# Mutating a minibinder against a Lamiales Rho-GAP domain-containing protein

The starting design is a 76-residue minibinder that lays its first helix across a largely helical surface of the target, a Rho-GAP domain-containing protein from Lamiales. Structures and binding outcomes alike are computed, and nothing has been measured.

Target sequence: MQCSYDTRGNSVPTILLLMQETLYMQSGLKAEGIFRINPENSQEEHVRDQLNRGNVPDNIDVHILAGLIKAWFRELPSGVLDGLSPEQVLQCNTEEDSVELVKQLKPTESALLNWAIDLMADVVEQEESNKMNARNIAMVFSPNMTQVNGT

Starting design: MDEEQMLLRMKLLLIFLLLMKRKLKKLIEKLGAGGGVDEDDVDARIDAFKAFFDDANSFVDEIEEFEKKLKKKKKK

Here is the predicted structure of the unmutated complex.
Amino acid sequence: MQCSYDTRGNSVPTILLLMQETLYMQSGLKAEGIFRINPENSQEEHVRDQLNRGNVPDNIDVHILAGLIKAWFRELPSGVLDGLSPEQVLQCNTEEDSVELVKQLKPTESALLNWAIDLMADVVEQEESNKMNARNIAMVFSPNMTQVNGT
Amino acid sequence: MDEEQMLLRMKLLLIFLLLMKRKLKKLIEKLGAGGGVDEDDVDARIDAFKAFFDDANSFVDEIEEFEKKLKKKKKK
Repeated sequence: MQCSYDTRGNSVPTILLLMQETLYMQSGLKAEGIFRINPENSQEEHVRDQLNRGNVPDNIDVHILAGLIKAWFRELPSGVLDGLSPEQVLQCNTEEDSVELVKQLKPTESALLNWAIDLMADVVEQEESNKMNARNIAMVFSPNMTQVNGT
Repeated sequence: MDEEQMLLRMKLLLIFLLLMKRKLKKLIEKLGAGGGVDEDDVDARIDAFKAFFDDANSFVDEIEEFEKKLKKKKKK
């Protein structure tokens, strides 16, 4: 899978960068409930197919883009965080614990996590417009990164 | 839902919050060190993140209370 660097030095698949760029260009970070809303939209498969071909449809619903970003992580063969020991996760209580814990991730998973954390921080920065605080965005995003979140 | 699964989910959420907190703290430090940045903009960004920092710290306390309840149940 082809990877490229984002503006923060994360080497991630170009499809994620394309979805992120499109989301940002359409002011998706200011949309109320971004990443929380799960749109019922027949256009989702069309948008997915076009993005997979490297094409960006005009005026994509930003909630579809957000859903596709979450789906990308959810559909990975192994969740980004599945490599973390549940015992070590349960013992994590501080920023320093968190930083040390994520060092166990392979370089690819570490880059994906860092990219996702940067994206979530960008959402929180626009909270006055989008109404998503840090707890809100982490709650909607984290289940897509681990198999621990079973039904 | 299994209560131990709930604790694991809460801890994963905490990890995300703490990692975001660390990135935002580094951003604030970078802005404060950059002499060409308007001081009013730096103060406004610090204020915008104060609520986030407070919420993250409060969530640590919530998790500690949940752990105590779960540990207490296991002893019974």

Binder helix 1 makes mostly nonpolar contacts, with F16 among target L81, L113, I117, M120 and their neighbors. Helix 2 reaches target E125, A134 and R135. Each variant mutates the working design, the best so far, and is compared with it.

## K11A

Binder K11, in helix 1, lies against target V89 and L90 and hydrogen-bonds to N93 and the backbone of L90 and C92. The K11A variant has impaired predicted binding. It cannot be placed reliably, perhaps because alanine lacks both the reach and the hydrogen-bonding amine.

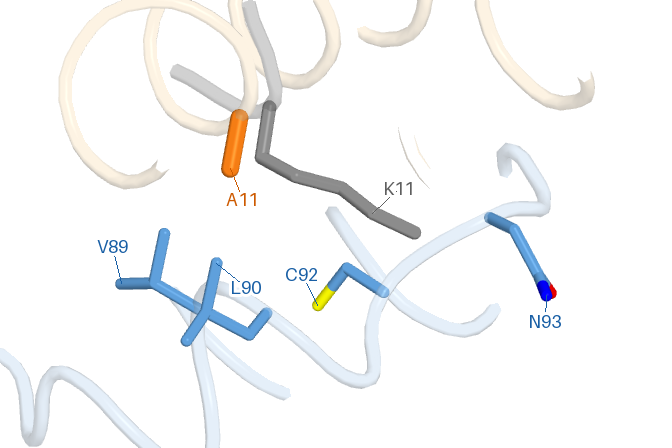
K11A beside target V89, L90, C92 and N93, with the old side chain gray, the new one orange and target residues blue. The close-ups each come from a single predicted structure, whose polar contacts are dashed; the description keeps to bonds found in a majority of the models.

## L13E

Binder L13 rests on target A138 and M139. With L13E, predicted recognition of the target improves, and this variant becomes the working design. Glutamate keeps both contacts, while binder F16 gains target F141 and binder D55 loses its salt bridge to target R135. An acid may nonetheless suit the neighborhood of that arginine.

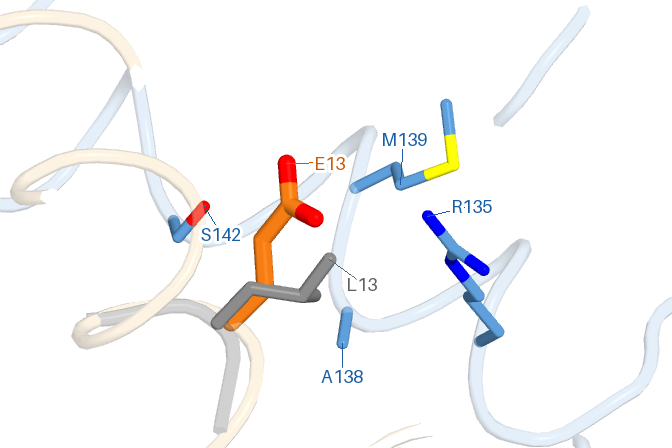
L13E with target R135, A138, M139 and S142.

## I15L

Binder I15 touches target C92 and L101. I15L is predicted to be neutral for binding and is not kept. Leucine retains L101 and trades C92 for S98, suggesting that either aliphatic shape fits.

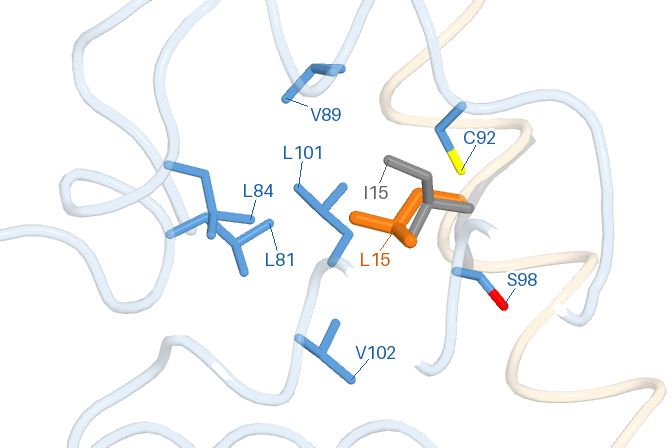
I15L with target residues including C92, S98 and L101.

## F16Y+R22E

Binder F16 occupies the nonpolar site around target L113 and F141, while R22 touches target V99 and forms a salt bridge with E95. With F16Y+R22E, the binder is expected to grip the target less well. Tyrosine loses L113 and F141, and the new glutamate faces the like charge of E95. Either could be responsible.

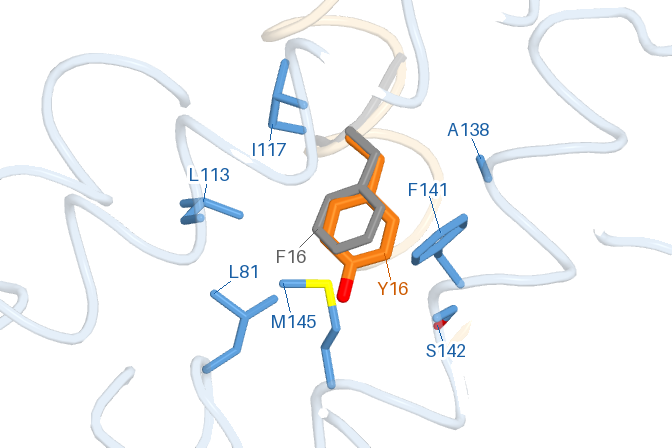
F16Y with target residues including L113, I117 and F141.

## K21W+E62Q

Binder K21 grazes target E95, and E62, in helix 2, forms a salt bridge with target R135. K21W+E62Q is predicted to leave binding about unchanged and is not kept. Each new side chain hydrogen-bonds to the same partner, which may make up for the lost charges.

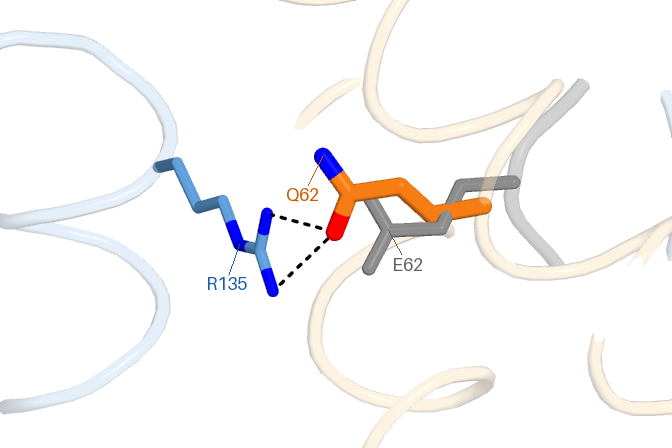
E62Q with target R135.

## L19A

Binder L19 spans target S98, V99 and I117. In terms of binding, the L19A variant is predicted to be impaired. Alanine reaches only I117, so the larger side chain probably fills useful space.

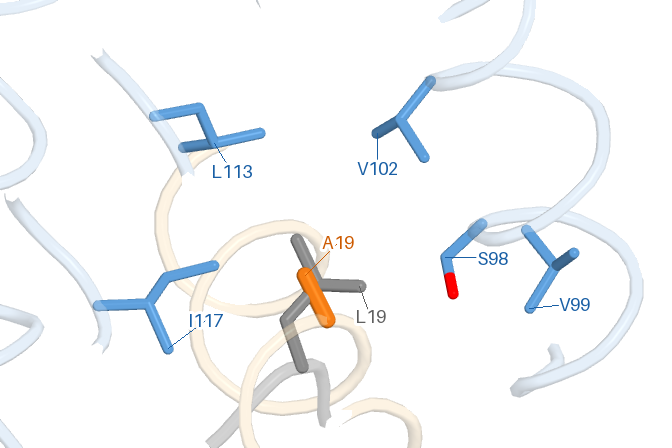
L19A with target S98, V99, V102, L113 and I117.

## L7M+I15Y

Binder L7 contacts target L90, and I15 sits against target C92 and L101. In the L7M+I15Y variant, predicted recognition is far poorer, and no dependable binding position emerges. Tyrosine may be too bulky for a site that accepts isoleucine and leucine, although methionine could also contribute.

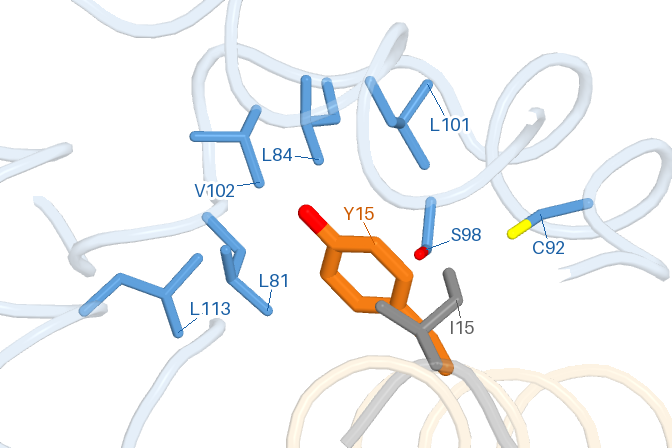
I15Y with target residues including L81, C92 and L101.

## L8P+L12E

Binder L8 covers target P86, V89, L90 and V148, while L12 meets target V89 and T146. The computed effect of L8P+L12E is to destabilize binding. Proline keeps only L90, and glutamate trades V89 for L81. Helix distortion by proline and a charge in nonpolar surroundings are both plausible causes.

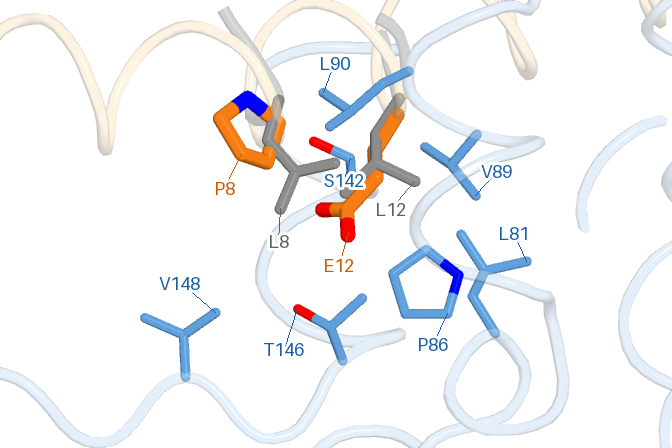
L8P and L12E with target residues including L81, V89, L90 and T146.

## I15D+F16Y

Binder I15 and F16 adjoin target L101 and L113, respectively. With I15D+F16Y, the modelled grip is far weaker, and the binder's placement is uncertain. Burying aspartate is probably costly, but tyrosine, also present in an earlier weakened variant, may share the blame.

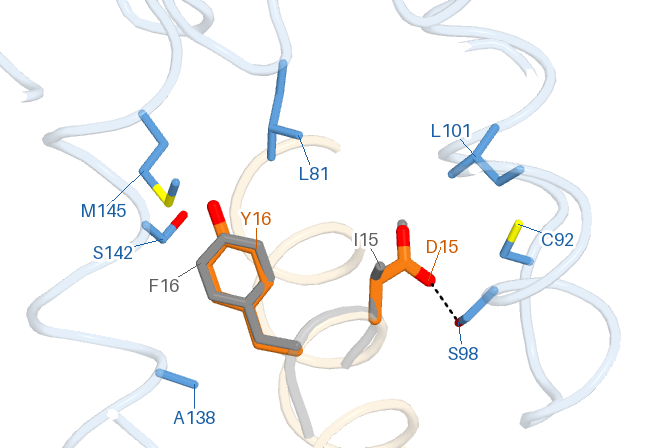
I15D and F16Y with target residues including C92, L101 and M145.

## E13Q+E62V

Binder E13 touches target A138 and M139, and E62 pairs with target R135. E13Q+E62V is predicted to make a poorer binder than the working design. Glutamine keeps its contacts, but valine only brushes R135, and binder F16 loses target F141. Removing both acids near the arginine may explain the decline.

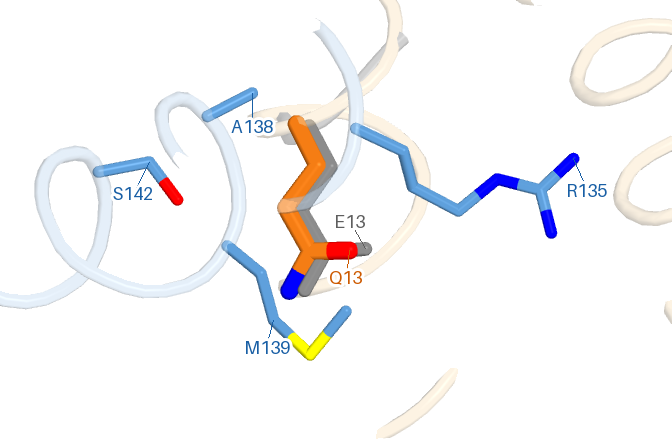
E13Q with target R135, A138, M139 and S142.

## K21R

Binder K21 makes only marginal contact with target E95. Predicted binding of the K21R variant is essentially unchanged, and it is not kept. Arginine forms a salt bridge with E95, which may add little because binder R22 already pairs with that acid.

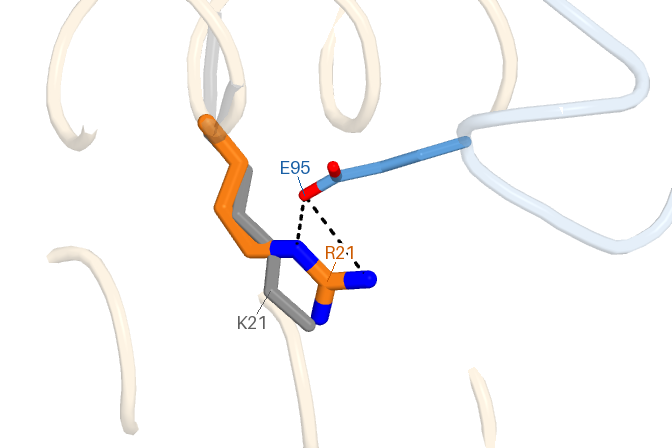
K21R with target E95.

## L12M+M20N

Binder L12 meets target V89 and T146, while M20 lies among target M120, A121, A134 and I137. Recognition by L12M+M20N is computed to be much poorer, with no trustworthy placement. Short, polar asparagine seems ill suited to this nonpolar patch, but its effect cannot be separated from that of L12M.

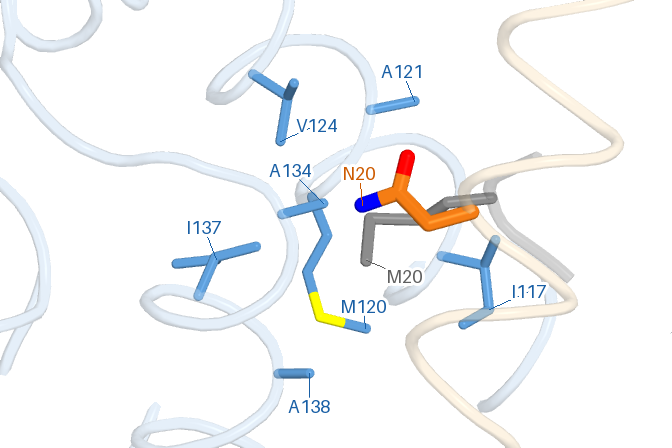
M20N with target residues including M120, A121, A134 and I137.

## L14T

Binder L14 lightly contacts target C92 and N93. L14T is predicted to destabilize binding. Threonine makes no consistent contact, and binder L17 loses target R135. These small changes explain little, though threonine's lower helix propensity may matter.

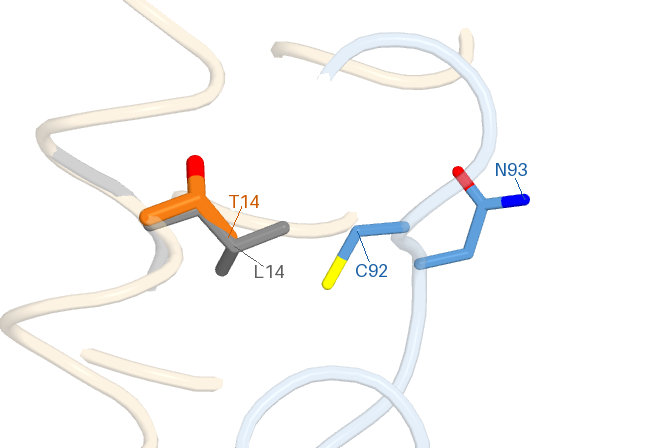
L14T with target C92 and N93.

## K11M

Binder K11 combines contact with target V89 and L90 with hydrogen bonds to L90, C92 and N93. With K11M, the expected grip is weaker. Methionine preserves the nonpolar contacts but none of the hydrogen bonds. Together with K11A, this suggests that the amine matters and length alone is insufficient.

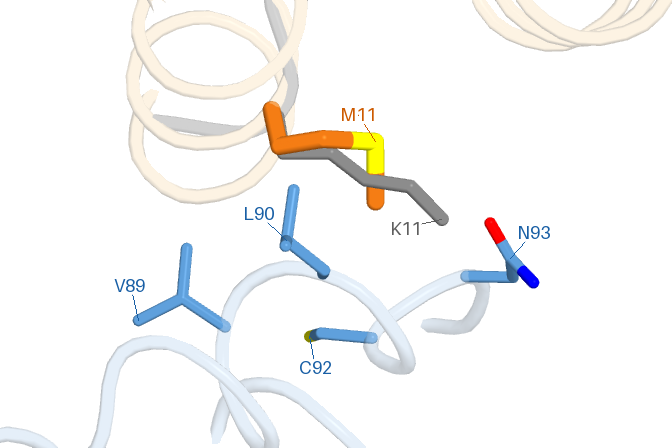
K11M with target V89, L90, C92 and N93.

## L12I+L18N

Binder L12 touches target V89 and T146, and L18 lies against target T94 and E95. L12I+L18N is predicted to make a better binder and becomes the working design. Isoleucine adds target L81 and S142, while asparagine hydrogen-bonds to target S98 and the backbone of N93 and T94. Fuller packing and a better match to this polar loop may both contribute.

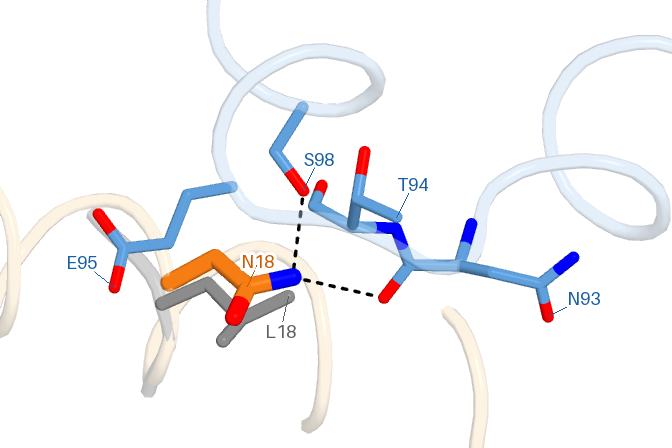
L18N with target N93, T94, E95 and S98.

## L17F+A56P

Binder L17 contacts target A134 and A138, and A56, in helix 2, skims A134. The L17F+A56P variant has impaired predicted binding. Phenylalanine keeps only A134, proline makes no lasting contact, and binder I12 loses target L81 and V89. The larger ring or a distorted helix 2 could be shifting the interface.

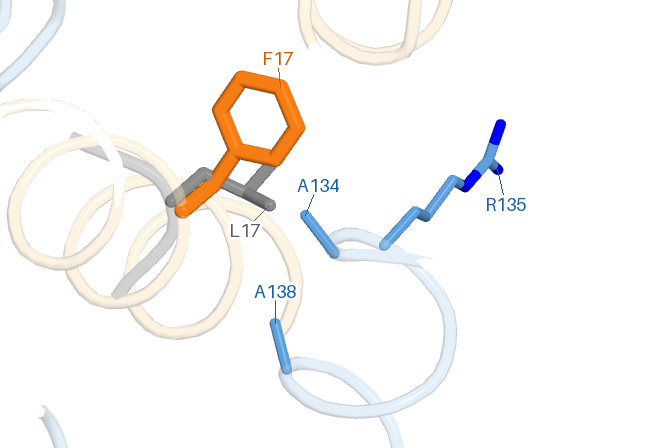
L17F with target A134, R135 and A138.

## L27R+A56L

Binder L27, in helix 1, has no persistent target contact, and A56 skims target A134. In the L27R+A56L variant, predicted recognition improves, making it the working design. Arginine forms salt bridges with target D118, D122 and E125 and hydrogen-bonds to the D118 backbone, despite the like charge of nearby target R8. Binder L56 makes no regular contact, so charge pairing is the likelier explanation, although neither mutation is tested alone.

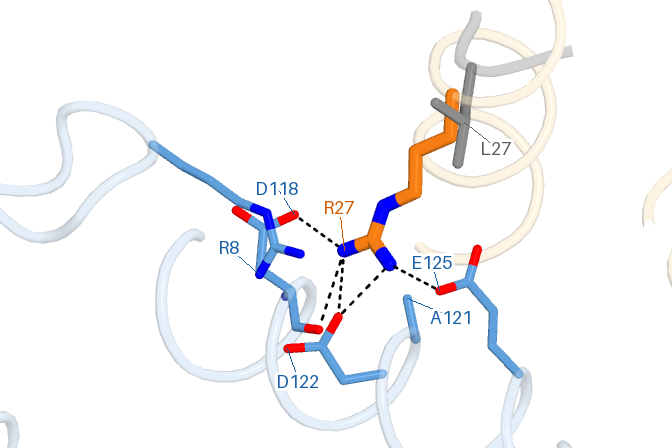
L27R with target R8, D118, A121, D122 and E125.

## F59D

Binder F59, in helix 2, lies against target R135. F59D is computed to destabilize binding, even though aspartate keeps the contact and adds a salt bridge. The ring's broad contact with arginine may be worth more than another acid near binder E13 and E62.

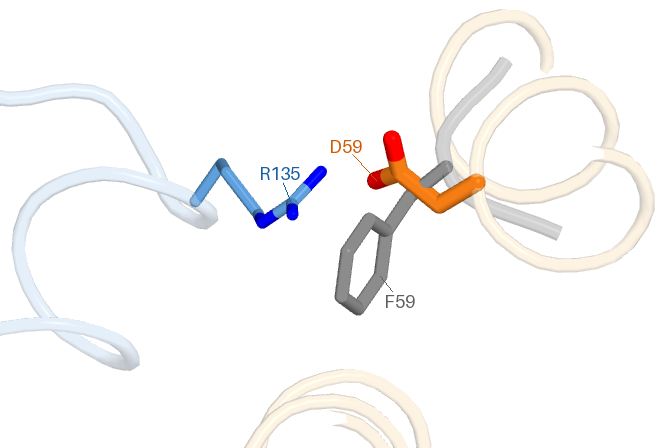
F59D with target R135.

## The final design

The best design carries L12I+L13E+L18N+L27R+A56L. Its predicted binding is far better than that of the starting design, and its interface is modelled with confidence, including a salt bridge between binder E13 and target R135.

Final design: MDEEQMLLRMKIELIFLNLMKRKLKKRIEKLGAGGGVDEDDVDARIDAFKAFFDDLNSFVDEIEEFEKKLKKKKKK

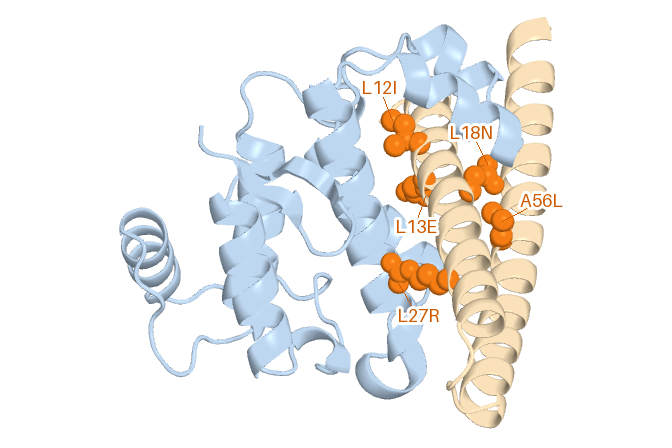
The final complex, with the target pale blue, the binder pale orange and side chains that differ from the start as orange spheres.

## What the target wants from a binder

The predictions favor a helix with a nonpolar central face: L8, I12, isoleucine or leucine at 15, F16, L19 and M20 on the binder, covering the target surface that includes V89, L101, I117 and M120. Around this face, they favor polar groups matched to specific partners. Binder K11 and N18 hydrogen-bond to the target's C92–T94 loop, R22 pairs with target E95, and R27 reaches the acidic cluster of target D118, D122 and E125. Target R135 suits binder E13 and E62 alongside the aromatic F59, while binder position 21 is tolerant.

The predictions disfavor removing the amine at binder position 11, trimming L14 or L19, and replacing F59 with an acid. Paired mutations also argue, less directly, against helical prolines, charged or polar groups in the nonpolar face, larger rings at 15 to 17, and an acid facing target E95. An added salt bridge does not by itself ensure better predicted binding.